Mutations in a minibinder against cysteine dioxygenase

The target is a fungal cysteine dioxygenase from the leotiomyceta, an enzyme that oxidizes cysteine. The binding site consists mostly of loops, with a small contribution from strands, and mixes hydrophobic, polar and charged side chains.

Target sequence: MLHLEDSIIPKAPSRFDELVTALKDALGSSGLACDDVNLELLTDLMKSYDSNEKEWDTFALADPSMAYTRNLVDEGNGKSNLLVLVWTPGKGSPIHSHSNAHCLMKILKGSLTETRYDFPRNTNRDNRPTTSDGGDESMEVALESVYTENDVAYMSDDQGVHKMWNNSNDFAISLHLYTPPNIDN

The 64-residue binder meets this site mainly through three strands.

Starting binder sequence: GYKYMLLNIMVEDGIVFFYYFDYEKDHPMVREIPLENFKEEIAKIRDDLEIQSEELRKRLQALL

Predicted complex (target, then binder):
Amino acid sequence: MLHLEDSIIPKAPSRFDELVTALKDALGSSGLACDDVNLELLTDLMKSYDSNEKEWDTFALADPSMAYTRNLVDEGNGKSNLLVLVWTPGKGSPIHSHSNAHCLMKILKGSLTETRYDFPRNTNRDNRPTTSDGGDESMEVALESVYTENDVAYMSDDQGVHKMWNNSNDFAISLHLYTPPNIDN
Amino acid sequence: GYKYMLLNIMVEDGIVFFYYFDYEKDHPMVREIPLENFKEEIAKIRDDLEIQSEELRKRLQALL
């Protein structure tokens, strides 16, 4: 069955399409080393986009059997990965860090919670109670942040480890820019 | 599978700060291990330790 209406009028680029192009242009032809990336510009571009579901809904493929889906939007001419993630209510990522890569996250719909754990060292020894469980200690929550629609956050491996999770009753959708590309991790 | 996942390793004043995720406890953990004991302590858990980062694999190997 042919789709007759598609053959005549090319689609004008959406504001989301313009964001994708602007992010690619900002990454330019520079090397992919972390110190070559203009994070301030990329962050400003991400912040400037007011989320419009009609513009990205084709990427937002939910799978309730998974904690979240990863949906590729663009490969940035091999210099980045731009992804839409769709997060099942009550679910989240495993604990992780972002080794040797920049990650910018924007909330497109709903909310996400970040629970961050710092790497503790050399606490106050004189006043520290002794543990009873053989010397291992649970890492404590250092910070808990809630991000809502249109918020942009920067994630790096120097901030410790964290998980992102959907502490709500609705699906949440986020846009992630990874540079350099590191889709295997 | 694995019982633990390596999160980070730091060394300060002869002490190794060994940060790992405990899959049974479902929680991130830290253990302080004197550097002179590190090889012996890691040998006890090496078959159970998942390492997802090549950088962390190199850091661990450098202490062994």

All structures and outcomes here come from computation, and no affinity has been measured. Each design is made from the running best, initially the starting binder, and compared with it. Mutations are always in the binder.

Design 1 changes asparagine 8 to isoleucine and phenylalanine 17 to isoleucine. The original residues, on the first and second strands, rest against target Phe119 and Arg121, respectively. Together, the mutations are predicted to impair binding severely. No reliable complex emerges, so neither can be blamed individually.

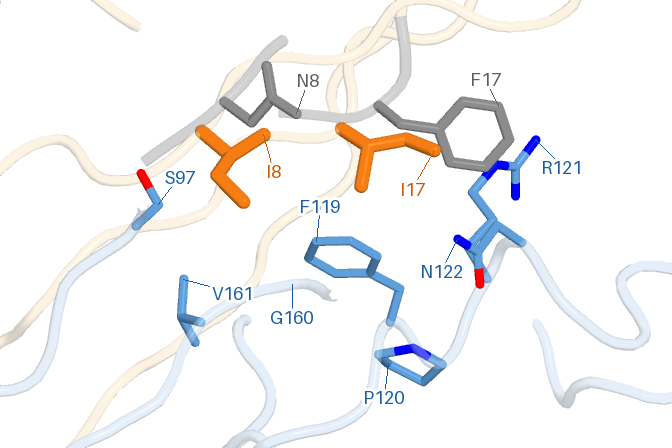
Asparagine 8 and phenylalanine 17 to isoleucine near target Phe119 and Arg121, with old side chains in gray, new ones in orange and target residues in blue. Only one of the repeated predictions is pictured each time, with dashes for its possible hydrogen bonds; the discussion ignores those that don't recur across predictions.

Design 2 changes glutamine 52 to methionine, at a loop position that grazes target Asn185. The mutation is predicted to be neutral for binding. Methionine finds no stable partner, and a new salt bridge between binder Asp13 and target Arg125 brings no evident benefit.

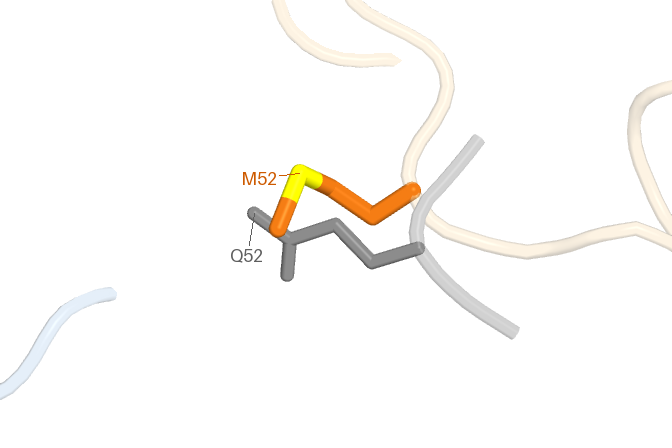
Glutamine 52 to methionine, with no target residue near enough to be drawn.

Design 3 changes asparagine 8 to arginine and tyrosine 19 to arginine. Asn8 touches target Phe119, while Tyr19, on the second strand, lies against target Phe119, Pro120 and Met139 and hydrogen-bonds to the Pro120 backbone. The edited binder is expected to bind far less strongly. Its placement becomes uncertain, possibly because a charge at position 19 suits those hydrophobic neighbors poorly.

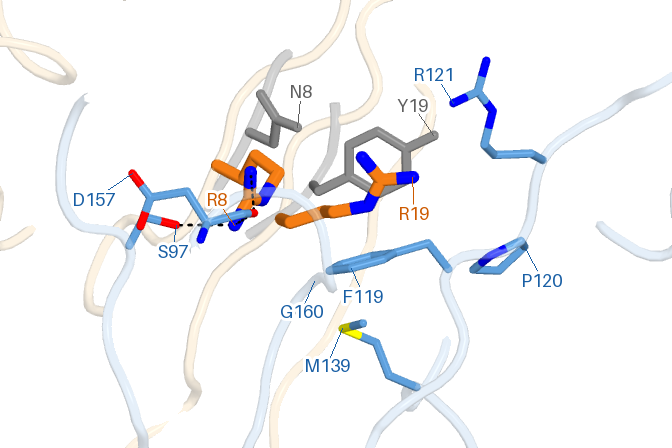
Asparagine 8 and tyrosine 19 to arginine near target Ser97, Phe119, Pro120 and Met139.

Design 4 changes glutamate 12 to leucine and proline 28 to alanine. Glu12, on the first strand, forms a salt bridge with target Arg121. Pro28, on the third, sits against target Tyr117 and Met139 and shares a backbone hydrogen bond with the latter. Predicted affinity falls sharply, and no dependable pose remains. Losing either the charge or the ring could be responsible.

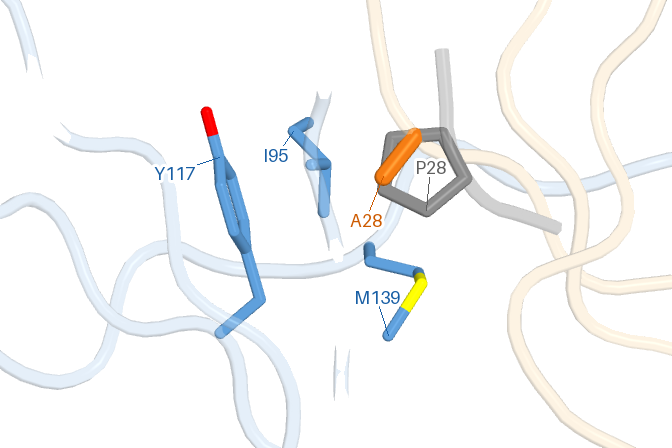
Proline 28 to alanine near target Ile95, Tyr117 and Met139.

Design 5 changes only proline 28 to phenylalanine, at the same contact with target Tyr117 and Met139. In the model, this greatly impairs binding and leaves no credible complex. Hydrophobicity is evidently insufficient here, and proline's compact shape or constrained backbone may be needed.

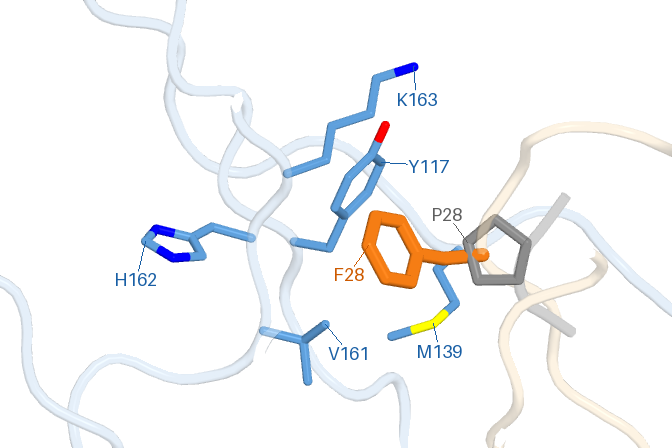
Proline 28 to phenylalanine near target Tyr117, Met139 and Val161.

Design 6 changes glutamate 32 to arginine, at a third-strand position that forms a salt bridge with target Arg128. The mutation is predicted to be favorable and gives a new running best. Arg32 pairs with target Glu137 and hydrogen-bonds to Asn122, including its backbone. Binder Phe17 and Val30 also gain contacts with target Asn122 and Pro120, respectively. The long, positive side chain probably helps by reaching both an acid and nearby hydrogen-bond acceptors.

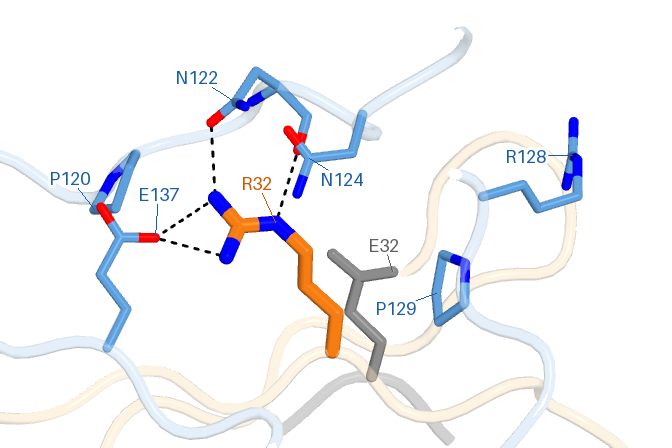
Glutamate 32 to arginine near target Asn122, Arg128 and Glu137.

Design 7 changes tyrosine 20 to methionine. The second-strand tyrosine leans on target Asp136 and hydrogen-bonds to it. The variant is expected to bind about as strongly and is not kept. Methionine only brushes Asp136, binder Asp22 now lies near that like charge, and the hydrogen bond from binder Arg32 to target Asn122 is lost. The tyrosine nonetheless appears dispensable.

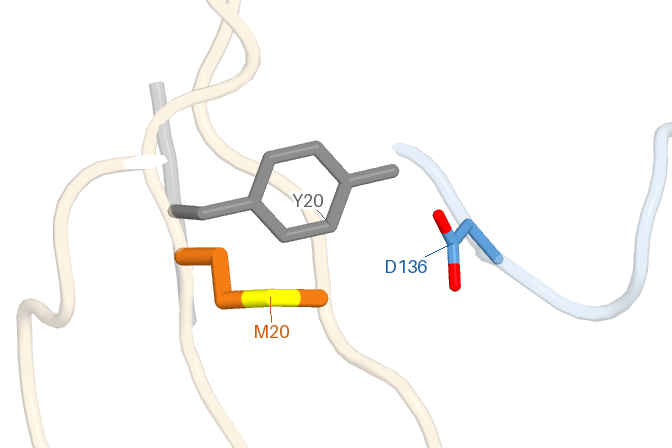
Tyrosine 20 to methionine beside target Asp136.

Design 8 changes arginine 31 to asparagine, at a third-strand position that contacts target Asp136 and forms a salt bridge with it. Predicted affinity stays level, and the running best stands. Asparagine keeps the contact and adds a hydrogen bond, which may substitute for the charge pair.

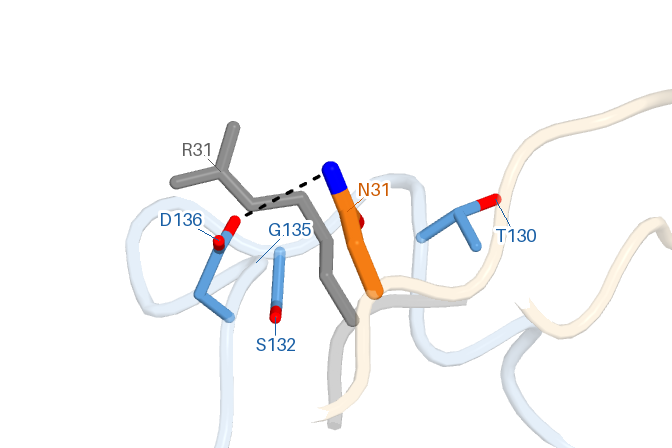
Arginine 31 to asparagine near target Gly135 and Asp136.

Design 9 changes glutamate 12 to aspartate and tyrosine 19 to tryptophan. Glu12 pairs with target Arg121, and Tyr19 contacts target Phe119 and Pro120. The combination is predicted to impair binding severely, with no trustworthy pose. The shorter acid may fall short of its partner, or the larger ring may not fit.

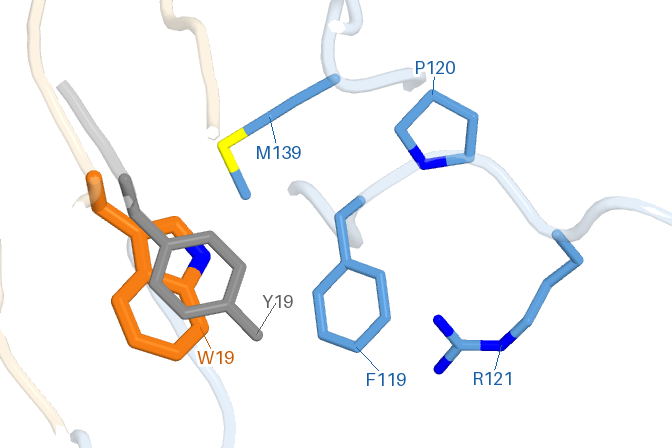
Tyrosine 19 to tryptophan near target Phe119, Pro120 and Met139.

Design 10 changes tyrosine 19 to methionine and lysine 44 to arginine. Tyr19 has the same contacts, including its hydrogen bond to the target Pro120 backbone, while Lys44, in the first helix, has no lasting contact. The pair is computed to be favorable and becomes the running best. Met19 lies against target Phe119 and Met139, and Arg44 remains out of contact. Binder Phe17 and Val30 gain contact with target Phe119 as binder Asn8 and Met10 lose it, with Asn8 moving to target Ser97. A flexible hydrophobic chain may let the strands settle better, although neither mutation is tested alone.

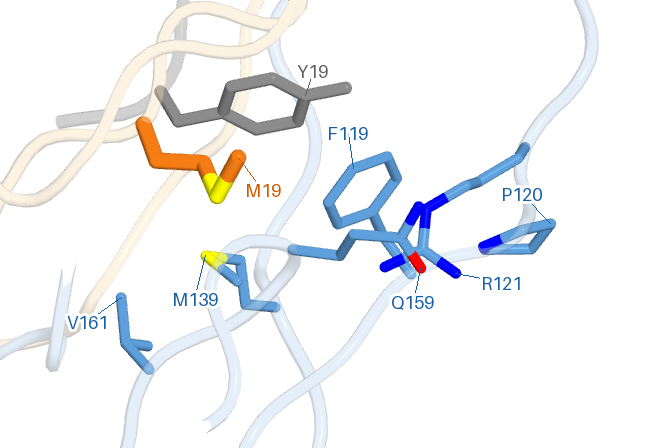
Tyrosine 19 to methionine near target Phe119, Pro120 and Met139.

Design 11 changes arginine 31 to tyrosine and glutamate 55 to alanine. Arg31 pairs with target Asp136, while Glu55, in the second helix, touches target Ser99 and hydrogen-bonds to Asn100. The variant should bind about as strongly, according to the prediction, and is set aside. Tyr31 rests on target Gly135 and Asp136, and Ala55 grazes Ser99. Neither original polar interaction seems essential.

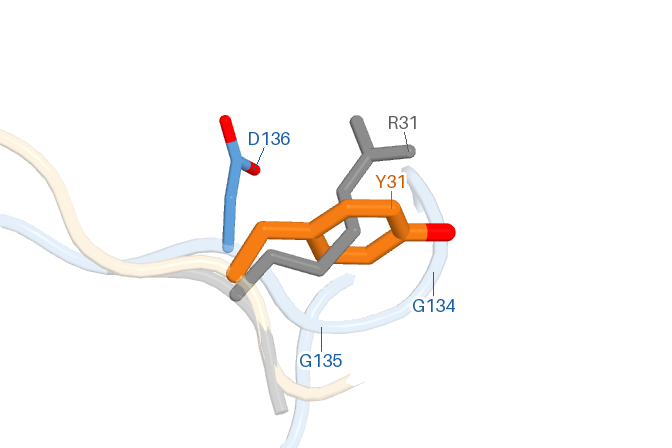
Arginine 31 to tyrosine near target Gly134, Gly135 and Asp136.

Design 12 changes tyrosine 20 to methionine and arginine 46 to isoleucine. Tyr20 hydrogen-bonds to target Asp136, and Arg46, in the first helix, has no stable partner on the target. Predicted affinity rises, and both mutations are carried forward. Met20 again only skims Asp136, with binder Asp22 near that acid, and Ile46 stays out of contact. The contacts do not explain the gain. Met20 was neutral in an earlier background, so either Ile46 or the changed context may matter.

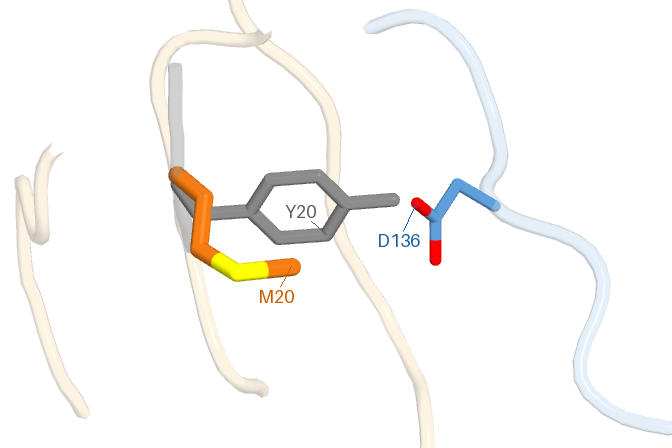
Tyrosine 20 to methionine next to target Asp136.

Design 13 changes asparagine 8 to arginine and phenylalanine 17 to isoleucine. Asn8 now touches target Ser97 and hydrogen-bonds to the Gly160 backbone, while Phe17 lies on target Phe119. The mutations are predicted to impair binding. Arg8 keeps those interactions and adds a salt bridge to target Asp157, and Ile17 still reaches Phe119, but binder Met10 loses target Arg121. Poorer hydrophobic packing may outweigh the added polar contacts.

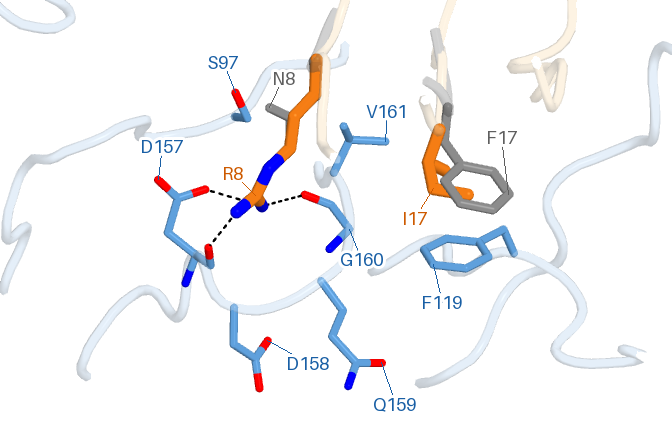
Asparagine 8 to arginine and phenylalanine 17 to isoleucine near target Ser97, Phe119, Asp157 and Gly160.

Design 14 changes methionine 19 to tyrosine and valine 30 to tyrosine. Both residues contact target Phe119 and Met139, and Val30, on the third strand, also shares a backbone hydrogen bond with target Glu137. The pair is predicted to be highly unfavorable and yields no reliable complex. Earlier binders accommodate Tyr19, so crowding by Tyr30, or by both rings together, is plausible.

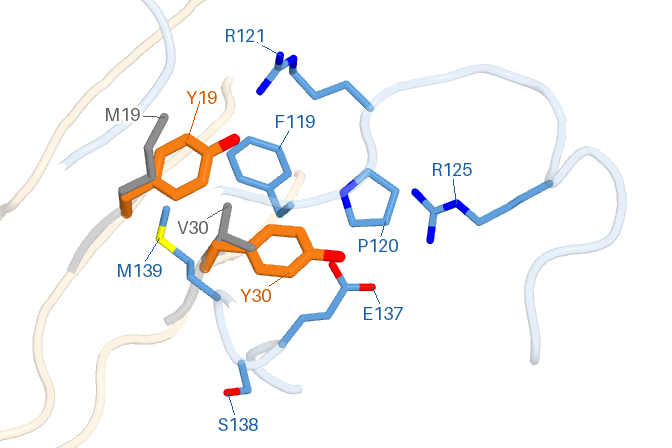
Methionine 19 and valine 30 to tyrosine near target Phe119, Glu137 and Met139.

Design 15 changes methionine 29 to phenylalanine and valine 30 to leucine. Met29 runs along target Asp136, Glu137 and Ser138, next to Val30 and its contacts with Phe119, Glu137 and Met139. The variant is expected to bind far less strongly. Phe29 reaches only Asp136, Leu30 keeps the backbone bond but no longer rests against Glu137, and binder His27 loses its packing with target Ser138. The bulkier pair probably loosens the third strand's fit.

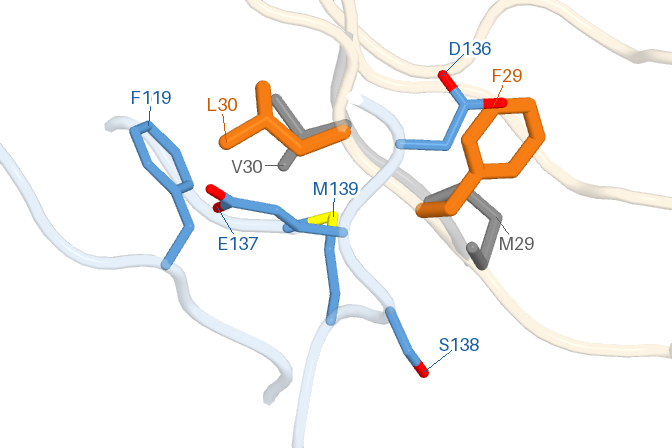
Methionine 29 to phenylalanine and valine 30 to leucine near target Phe119 and Asp136 through Met139.

Design 16 changes aspartate 13 to serine and arginine 59 to glutamate. Asp13, in a loop, grazes target Thr123, and Arg59, in the second helix, grazes target Ser99. Predicted affinity is essentially unchanged, and the running best stands. Ser13 has no lasting contact, while Glu59 hydrogen-bonds to target Asn100. Both positions appear peripheral.

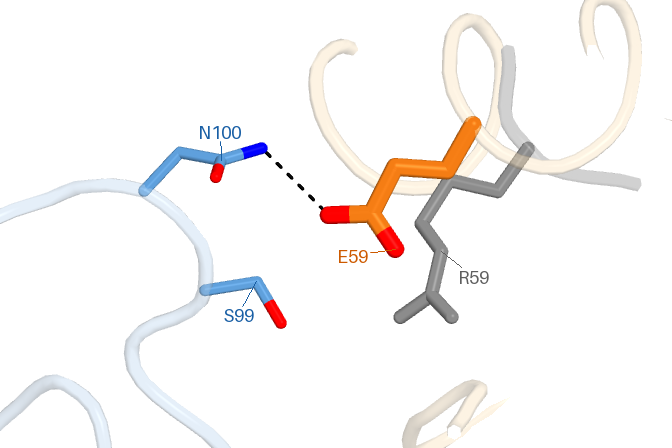
Arginine 59 to glutamate near target Ser99 and Asn100.

Design 17 changes proline 28 to methionine. The proline now contacts target Ile95 as well as Tyr117 and Met139. The mutation is predicted to impair binding severely, leaving no credible pose. A flexible chain does no better than an aromatic ring, which suggests a need for proline's own geometry.

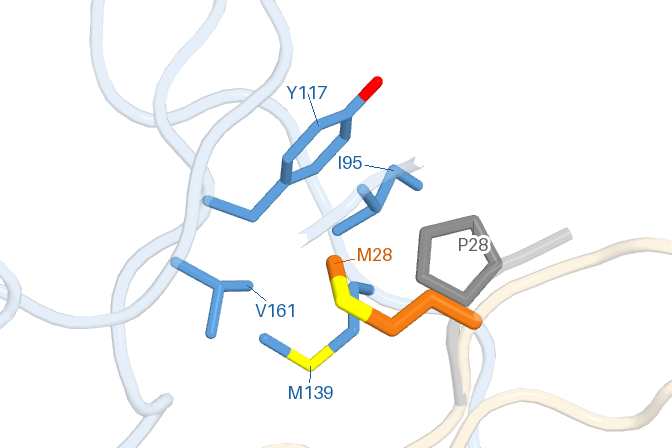
Proline 28 to methionine near target Ile95, Tyr117, Met139 and Val161.

Design 18 changes leucine 7 to phenylalanine and glutamate 12 to methionine. Leu7, on the first strand, lies against target Ile95 and Val161 and hydrogen-bonds through its backbone to Ser97, while Glu12 now only brushes target Arg121. The pair is computed to be highly unfavorable. The binder shifts, Phe7 adds target Met139 but loses the Ser97 bond, and Met12 grazes target Asn127. Binder Asn8 also loses target Ser97 and Gly160. The larger ring may displace the first strand, though Met12 could contribute.

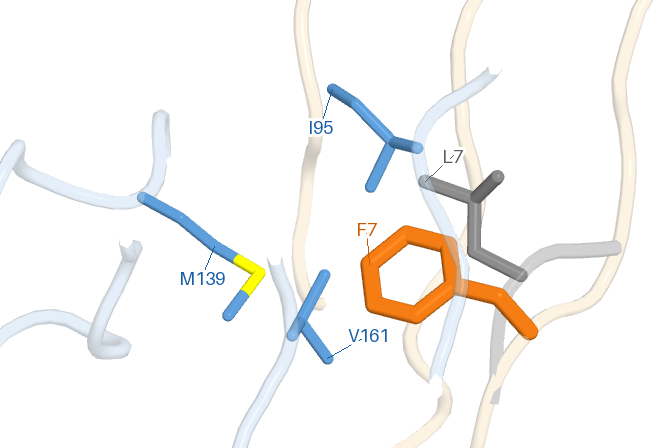
Leucine 7 to phenylalanine near target Ile95, Met139 and Val161.

The best design overall is design 12, which has a confidently modelled interface and is predicted to bind far better than the starting binder. It carries tyrosine 19 to methionine, tyrosine 20 to methionine, glutamate 32 to arginine, lysine 44 to arginine and arginine 46 to isoleucine.

Final binder sequence: GYKYMLLNIMVEDGIVFFMMFDYEKDHPMVRRIPLENFKEEIARIIDDLEIQSEELRKRLQALL

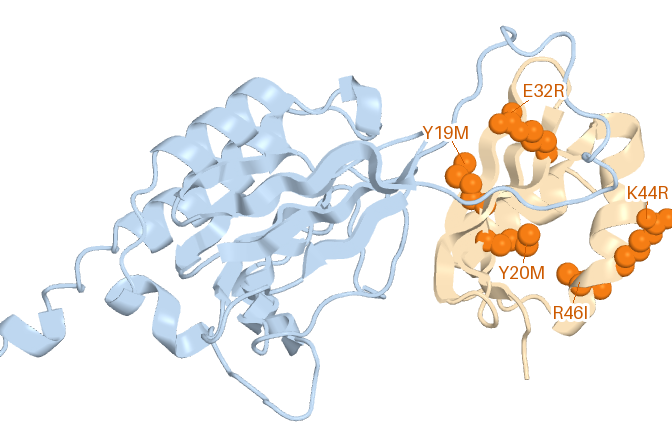
The final complex, with the target in pale blue, the binder in pale orange and side chains that differ from the start as orange spheres.

The predictions favor a binder whose third strand follows target Asp136 through Met139, with backbone hydrogen bonds from Pro28 and Val30 and a flexible Met29 between them. Binder Met10, Phe17, Met19 and Val30 supply hydrophobic cover for target Phe119, while Leu7 meets target Ile95 and Val161 beside a small, polar Asn8. Arginine is preferred over glutamate at position 32, where it reaches target Glu137 despite the nearby Arg125 and Arg128. Binder positions 13, 20, 31, 52, 55 and 59 tolerate the substitutions tried.

The clearest predicted liability is replacing Pro28. Paired mutations also argue against added bulk at positions 7, 29 and 30, arginine or tryptophan at 19, isoleucine at 17 and replacement of Glu12, although their individual effects are unresolved. Overall, the predictions favor a close fit along the strands over larger side chains or additional contacts alone.